# Nanobody variants against a bacterial MoaD family protein

This site on a bacterial MoaD family protein posed a mixed chemical problem. Hydrophobic side chains on its strands lay beside a polar, charged loop, so a nanobody had to cover a greasy surface while finding partners for groups that would otherwise bond with water.

Target sequence: MDMKVKFFAYIRDYTNSREIEFGYCKTVRELLQRLCKKYGQKFKDRVFKGEELSGEVLILVNGRDIVHLNHLNTTLNEDDEICIFPVIAGG

Starting nanobody: EVQLVESGGGLVKPGGSLRLSCAASGFSIINYALAWFRQAPGKEREFVSAIIFEDVTYYADSVKGRFTISRDNAKNSLYLQMNSLRAEDTAVYYCAAGRLRGLDFTDPNSYSYWGQGTLVTVSS

Backbone model:
């Protein structure tokens, strides 16, 4: 089973996808780093500021914002559903 | 003025079905997490189901396979189809809306807007 990653609002402009199946990543940090390699610098600039989250995107794991979990160190399971969307659009 | 108004509650026999509706006004539901909670007499309010956007859904274990949450953004409305109803489903049902930042879909504190509730009674 692959993880399911869903993209919303203007994030889709960088991924050209609403949803992908993605190989297992141990943590949110690993997932985001591998997504940045896949989608390039424009995606990376929205997600990271240096080694930390930029604050411009929200990340939910199975319906929970990672601020309630372990942030970038949040561990993931193979069947997890990850949603990535912009803070501003969530208005 | 922001409002959420539930409807569709009523009396139904065990094994029956009801469809609840929640109409939102004063804001667009499109970028909100939407949820149903319920509260039986003498109990705390409990999570029933949530929907994020059009297709990311969550259900309490006690209702999985029996209840279906949906939304219609054009009608600015949230729905709950309840099938195979049981006596323990008797409660006042509330719809709720909350922002996605800091969301924990089961936590009532994640939701800023609440309806006044609609009573569902499942009885012989």
């Amino acid at each position: 089973m692959d993880m399911k990653v869903k993209f919303f609002a203007y994030i889709r402009d960088y991924t050209n996808s609403r949803e992908i199946e993605f190989g297992y990543c141990k943590t949110v940090r690993e997932l985001l780093q591998r997504l940045c390699k896949k989608y390039g610098q424009k995606f990376k600039d929205r997600v990271f500021k240096g080694e930390e989250l930029s604050g411009e995107v929200l990340i939910l794991v199975n319906g929970r914002d990672i601020v309630h979990l372990n942030h970038l160190n949040t561990t993931l399971n193979e069947d997890d559903e990850i949603c990535i969307f912009p803070v501003i659009a969530g208005g | 003025e922001v409002q959420l108004v539930e409807s569709g509650g009523g009396l139904v026999k065990p094994g029956g079905s009801l469809r609840l509706s929640c109409a939102a006004s004063g804001f667009s539901i499109i970028n909100y997490a939407l949820a149903w909670f319920r509260q039986a007499p003498g109990k705390e309010r409990e999570f029933v189901s949530a929907i994020i956007f059009e297709d990311v859904t969550y259900y309490a274990d006690s209702v999985k396979g029996r209840f279906t949450i949906s939304r219609d953004n054009a009608k600015n409305s949230l729905y709950l189809q309840m099938n195979s109803l049981r006596a323990e489903d008797t409660a006042v049902y509330y719809c709720a809306a909350g922002r996605l930042r800091g969301l924990d879909f089961t936590d009532p504190n994640s939701y800023s807007y609440w309806g006044q509730g609609t009573l569902v009674t499942v009885s012989s």

All structures and binding effects were computed, not measured. Each variant was compared with the reference, the best design up to that point. Numbering ran sequentially along each chain, without an antibody scheme.

## L103I

Binder Leu103, in CDR3, made a backbone-to-backbone hydrogen bond with target Asp65. The predicted consequence of L103I was preserved binding, and the reference stayed. Isoleucine kept that bond and added packing on target Leu60, while binder Arg99 lost its hydrogen bond to target Gly90, perhaps an even trade.

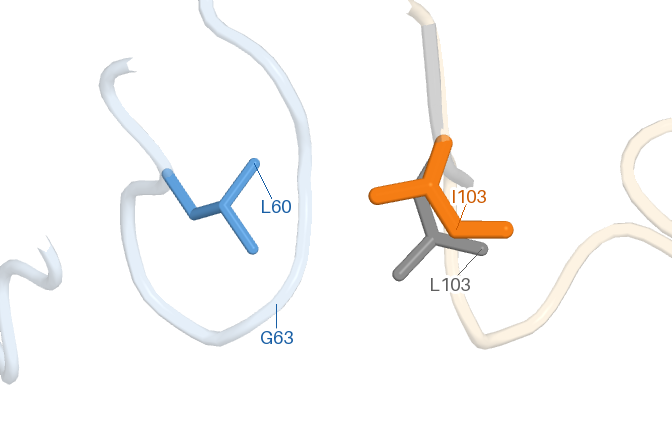
L103I beside target Leu60 and Gly63, with the old side chain gray, the new one orange and target residues blue. These views use one predicted model apiece and draw its polar contacts as dashes; the description keeps to bonds found in a majority of the models.

## F53P+D104W+F105P

Binder Phe53, in CDR2, rested on target Phe8. In CDR3, Asp104 formed a salt bridge with target Arg64, and Phe105 covered target Asn62, Gly63 and Arg64. The three mutations left the modelled hold far looser. No reliable pose emerged, so the loss could not be traced to any one of them.

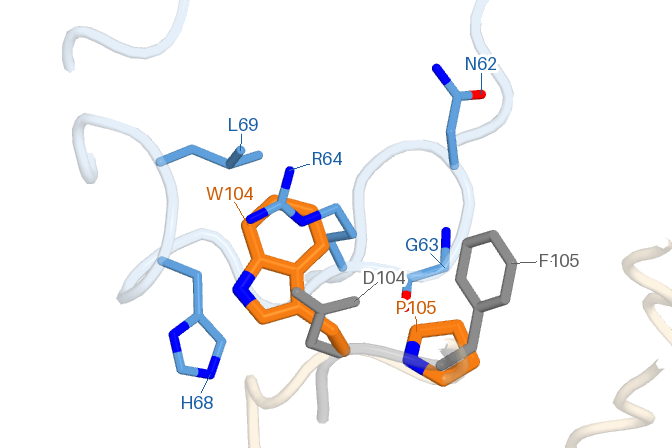
D104W and F105P laid onto the earlier pose, near target Asn62, Gly63, Arg64 and His68.

## F105L

This mutation removed the binder's ring from target Asn62, Gly63 and Arg64. The variant roughly matched the reference in predicted binding and was not kept. Leucine packed against target Gly63 and shared a backbone hydrogen bond with it, while binder Arg99 lost contact with target Gly90 and Gly91. An aromatic ring appeared unnecessary here.

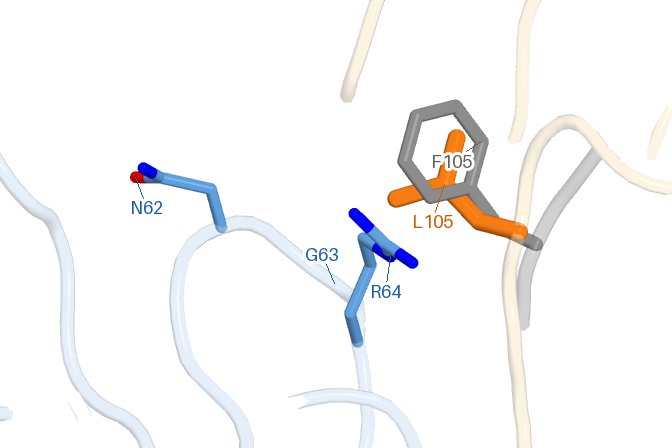
F105L beside target Asn62, Gly63 and Arg64.

## F53Y

F53Y added a hydroxyl to the binder ring lying against target Phe8. The result was stronger predicted binding, and this variant became the reference. Tyr53 reached both Phe8 and Phe85 of the target. Wider coverage of that aromatic pair may have outweighed the lost bond between binder Arg99 and target Gly90.

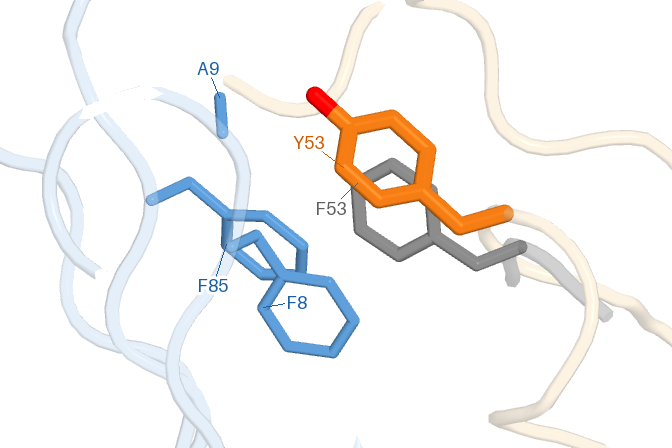
F53Y with target Phe8, Ala9 and Phe85.

## R101G+D104W+T106G

In CDR3, Arg101 lay against target Leu58 and Val87, Asp104 paired with target Arg64, and Thr106 grazed the same arginine. Together the mutations left the predicted grip much looser, with no trustworthy placement of the binder. Losing the charge pair could have contributed, as could the flexibility of two new glycines.

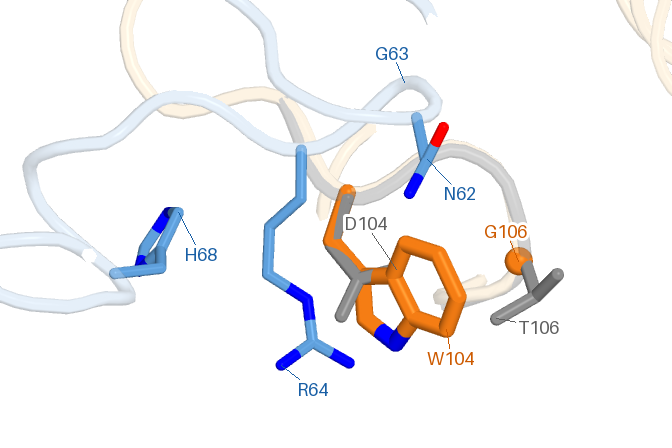
D104W and T106G near target Asn62, Gly63, Arg64 and His68.

## L103F

Binder Leu103, bonded through its backbone to target Asp65, became phenylalanine. The variant underperformed the reference in the predictions. The bond survived and the ring met target Leu60, so the contacts did not explain the decline. A bulky ring may have fitted less well than an aliphatic chain.

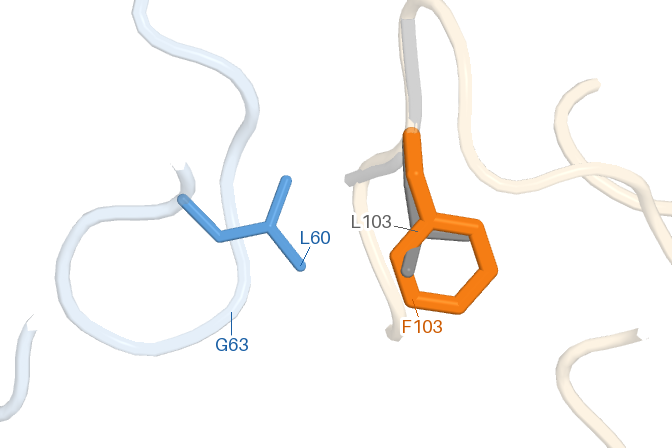
L103F beside target Leu60 and Gly63.

## D104W

Binder Asp104, the salt-bridge partner of target Arg64, was mutated alone. The consequence was greatly weakened predicted binding. Tryptophan lay against target Arg64 and His68 but could not pair with the charge, and binder Phe105 lost its packing on target Asn62 and its backbone bond to Gly63. Both the missing charge and the added bulk probably mattered.

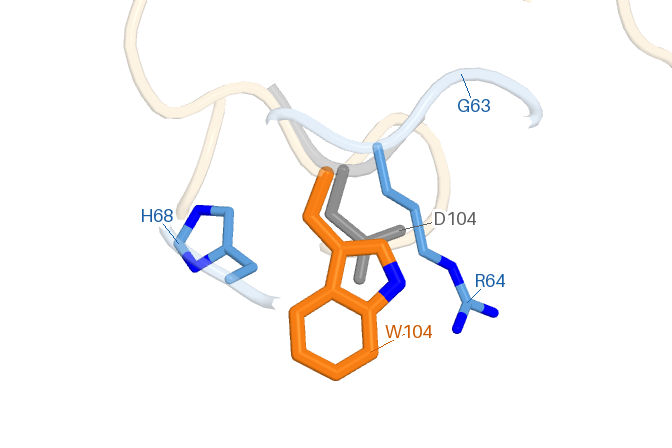
D104W with target Gly63, Arg64 and His68.

## Y53F+L103M+D104Y

Binder Tyr53 touched target Phe8 and Phe85, while binder Leu103 and Asp104 engaged target Asp65 and Arg64, respectively. This set left the computed hold far looser. The pose was too uncertain to interpret, though the result was consistent with the cost of another aromatic residue in D104W.

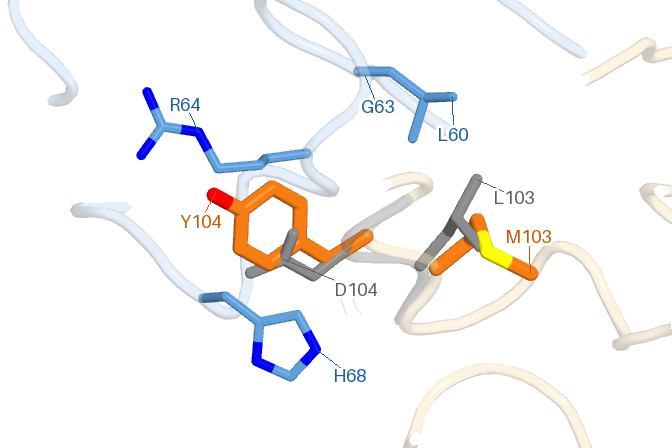
L103M and D104Y near target Leu60, Gly63, Arg64 and His68.

## Y53I

Y53I replaced the binder ring spanning target Phe8 and Phe85 with a branched aliphatic chain. Predicted binding fell short of the reference. Isoleucine reached only Phe8, binder Ile52 lost target Phe85, and binder Phe105 lost contacts with the target loop. Binder Glu54 gained packing on target Phe8 and a salt bridge to Arg12, apparently too little to compensate.

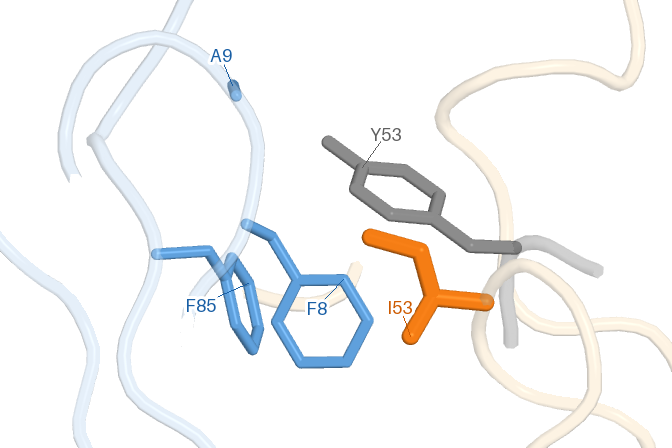
Y53I with target Phe8, Ala9 and Phe85.

## D104E

D104E lengthened the binder's acidic partner for target Arg64 by one methylene. The effect was weaker modelled binding. Glutamate kept the salt bridge and reached target His68, and binder Glu54 gained bridges to target Arg12 and Arg18. However, binder Phe105 lost target Asn62 and its backbone bond to Gly63, suggesting that side-chain length mattered as well as charge.

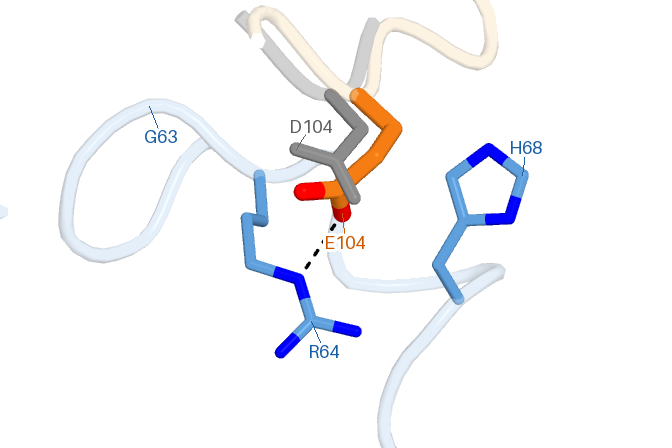
D104E with target Gly63, Arg64 and His68.

## V56N

Binder Val56, in CDR2, sat against target Phe8 and Cys83. V56N left the expected hold looser. Asparagine kept Phe8 and hydrogen-bonded to target Lys6, but lost Cys83. Among other shifts, binder Tyr58 gave up contacts with target Asn62 and Gly63, while binder Glu54 gained salt bridges. A polar amide probably suited this hydrophobic spot poorly.

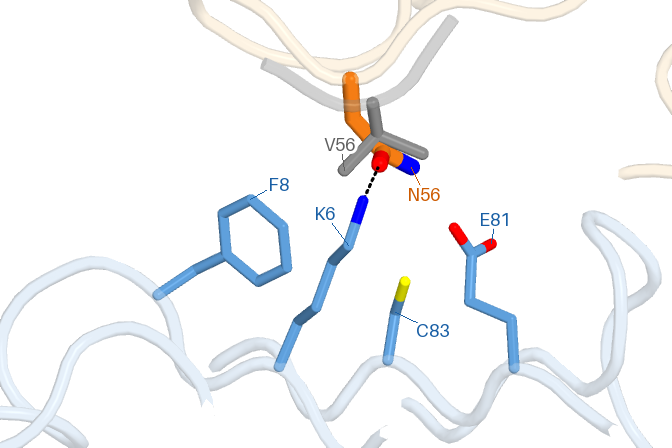
V56N among target Lys6, Phe8, Glu81 and Cys83.

## D104S

D104S exchanged the binder carboxylate facing target Arg64 for a small, neutral hydroxyl. The variant trailed the reference in predicted binding. Serine only brushed target Gly63, Arg64 and His68. With no contacts lost elsewhere, the missing salt bridge and packing on Arg64 were the likely cause.

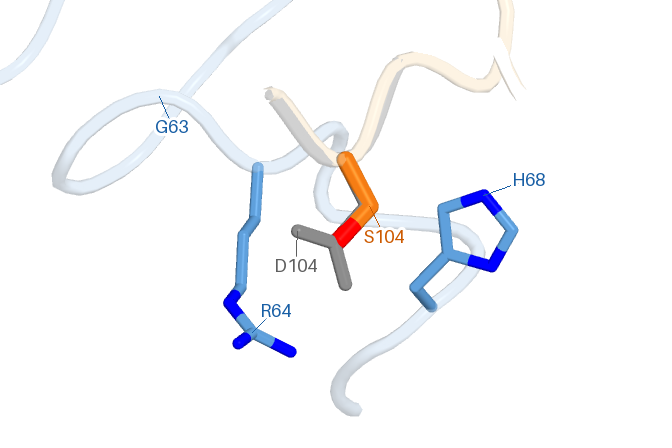
D104S with target Gly63, Arg64 and His68.

## D55I+R101K+L103R

Binder Asp55, in CDR2, bonded through its backbone to target Lys6. In CDR3, Arg101 covered target Leu58 and Val87, and Leu103 bonded to target Asp65. The combination sharply weakened predicted binding and gave no dependable pose. A new positive charge near target Leu60 was one possible cause, but it was never isolated.

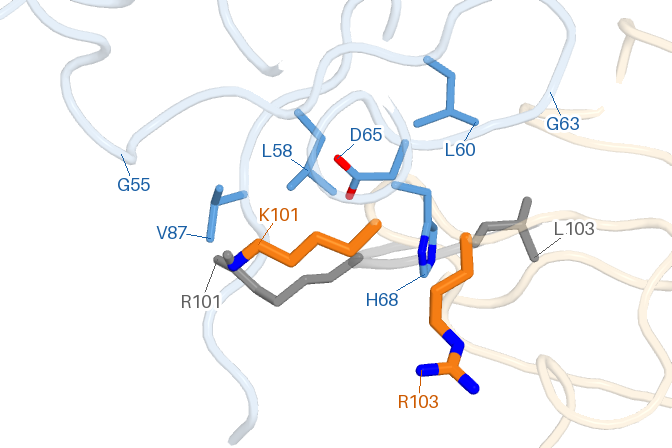
R101K and L103R laid onto the earlier pose, near target Leu58, Leu60, Asp65 and Val87.

## F105I

In the reference, binder Phe105 touched target Asn62 and Gly63 and shared a backbone hydrogen bond with the latter. F105I left the predicted hold tighter and joined F53Y in the new reference. Isoleucine kept only the Gly63 interactions, so contacts alone did not explain the gain. Its β-branching, which leucine lacks, may have steadied the backbone, although F105L was tested on a different reference.

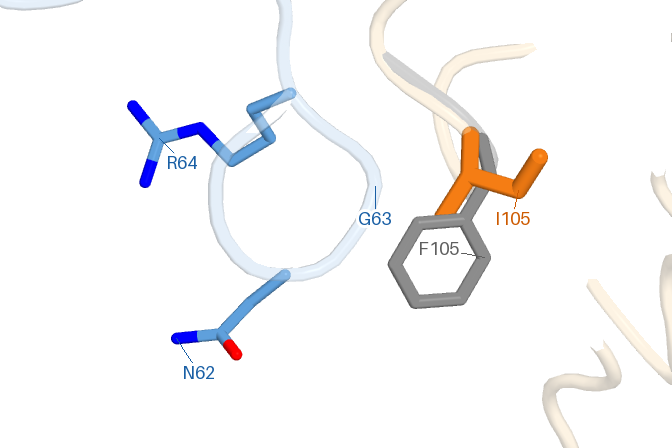
F105I beside target Asn62, Gly63 and Arg64.

## Y53P+E54G+L103I

Binder Tyr53 covered target Phe8 and Phe85, binder Glu54 paired with target Arg18, and binder Leu103 bonded to target Asp65. The variant outperformed the reference in predicted binding and replaced it.

Pro53 and Gly54 only skimmed the target's aromatic patch, and binder Tyr58 lost its bond to target Gly63. Meanwhile Ile103 kept its backbone bond and added target Leu60, and binder Leu100 gained target Leu58. Proline and glycine may have favored a different CDR2 turn, but no single mutation could be credited, and L103I alone had made little difference earlier.

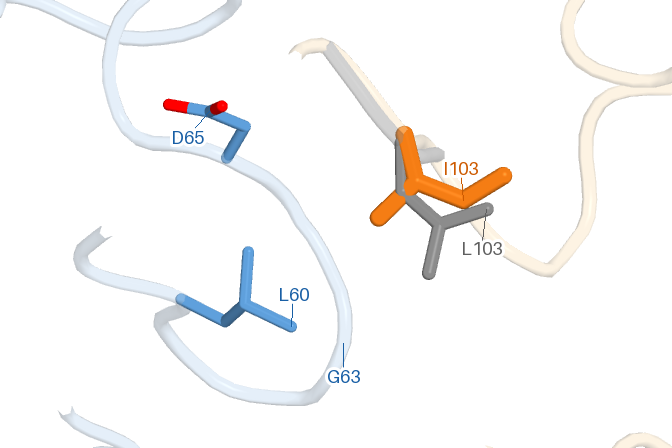
L103I with target Leu60, Gly63 and Asp65.

## I52W

Binder Ile52, in CDR2, rested on target Phe85. The consequence of I52W was much weaker predicted binding, and the reference stayed. Tryptophan touched target Leu60, Gly63, Cys83 and Phe85, but binder Tyr58 lost packing on target Glu81, as did binder Leu100 on target Leu58. The large ring probably crowded its neighbors out of position.

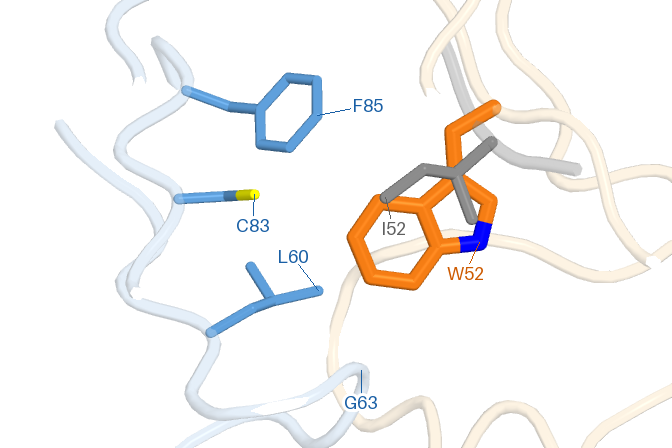
I52W among target Leu60, Gly63, Cys83 and Phe85.

## F53P+E54G+L103I+F105I

The best design overall carried these four mutations relative to the start. Its predicted binding was far stronger, and its interface was modelled with confidence.

Final sequence: EVQLVESGGGLVKPGGSLRLSCAASGFSIINYALAWFRQAPGKEREFVSAIIPGDVTYYADSVKGRFTISRDNAKNSLYLQMNSLRAEDTAVYYCAAGRLRGIDITDPNSYSYWGQGTLVTVSS

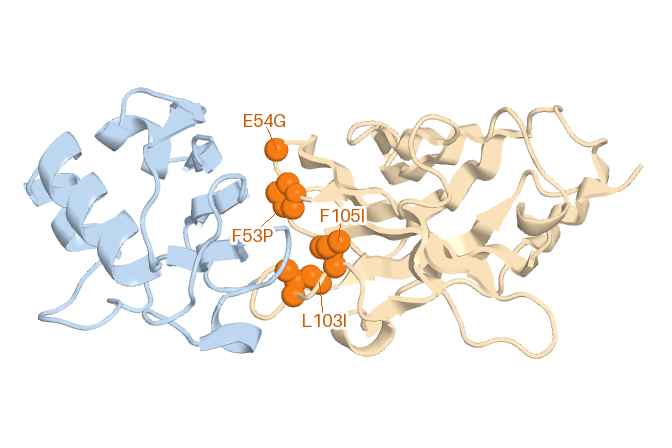
The final complex, with the target pale blue, the binder pale orange and side chains that differ from the start as orange spheres.

Over the target's strands, the predictions favored moderately sized hydrophobic side chains: binder Ile52 on target Phe85, Val56 on target Phe8, Leu100 on target Leu58, Leu60 and Phe85, and Ile103 on target Leu60. Binder Arg101 also rested on target Leu58, and binder Tyr58 hydrogen-bonded to target Glu81. At binder position 53, tyrosine beat phenylalanine and isoleucine, yet proline served well alongside Gly54 and Ile103.

Along the polar loop, they favored a short acid, binder Asp104, against target Arg64, and isoleucine at binder position 105. Backbone hydrogen bonds flanked the charge pair, from binder Gly102 to target Asp65 and His68, Ile103 to target Asp65, and Ile105 to target Gly63.

The predictions disfavored bulky aromatics at binder positions 52, 103 and 104, a longer or neutral replacement for Asp104, and a polar amide at 56. Touching more of the target did not by itself improve a design.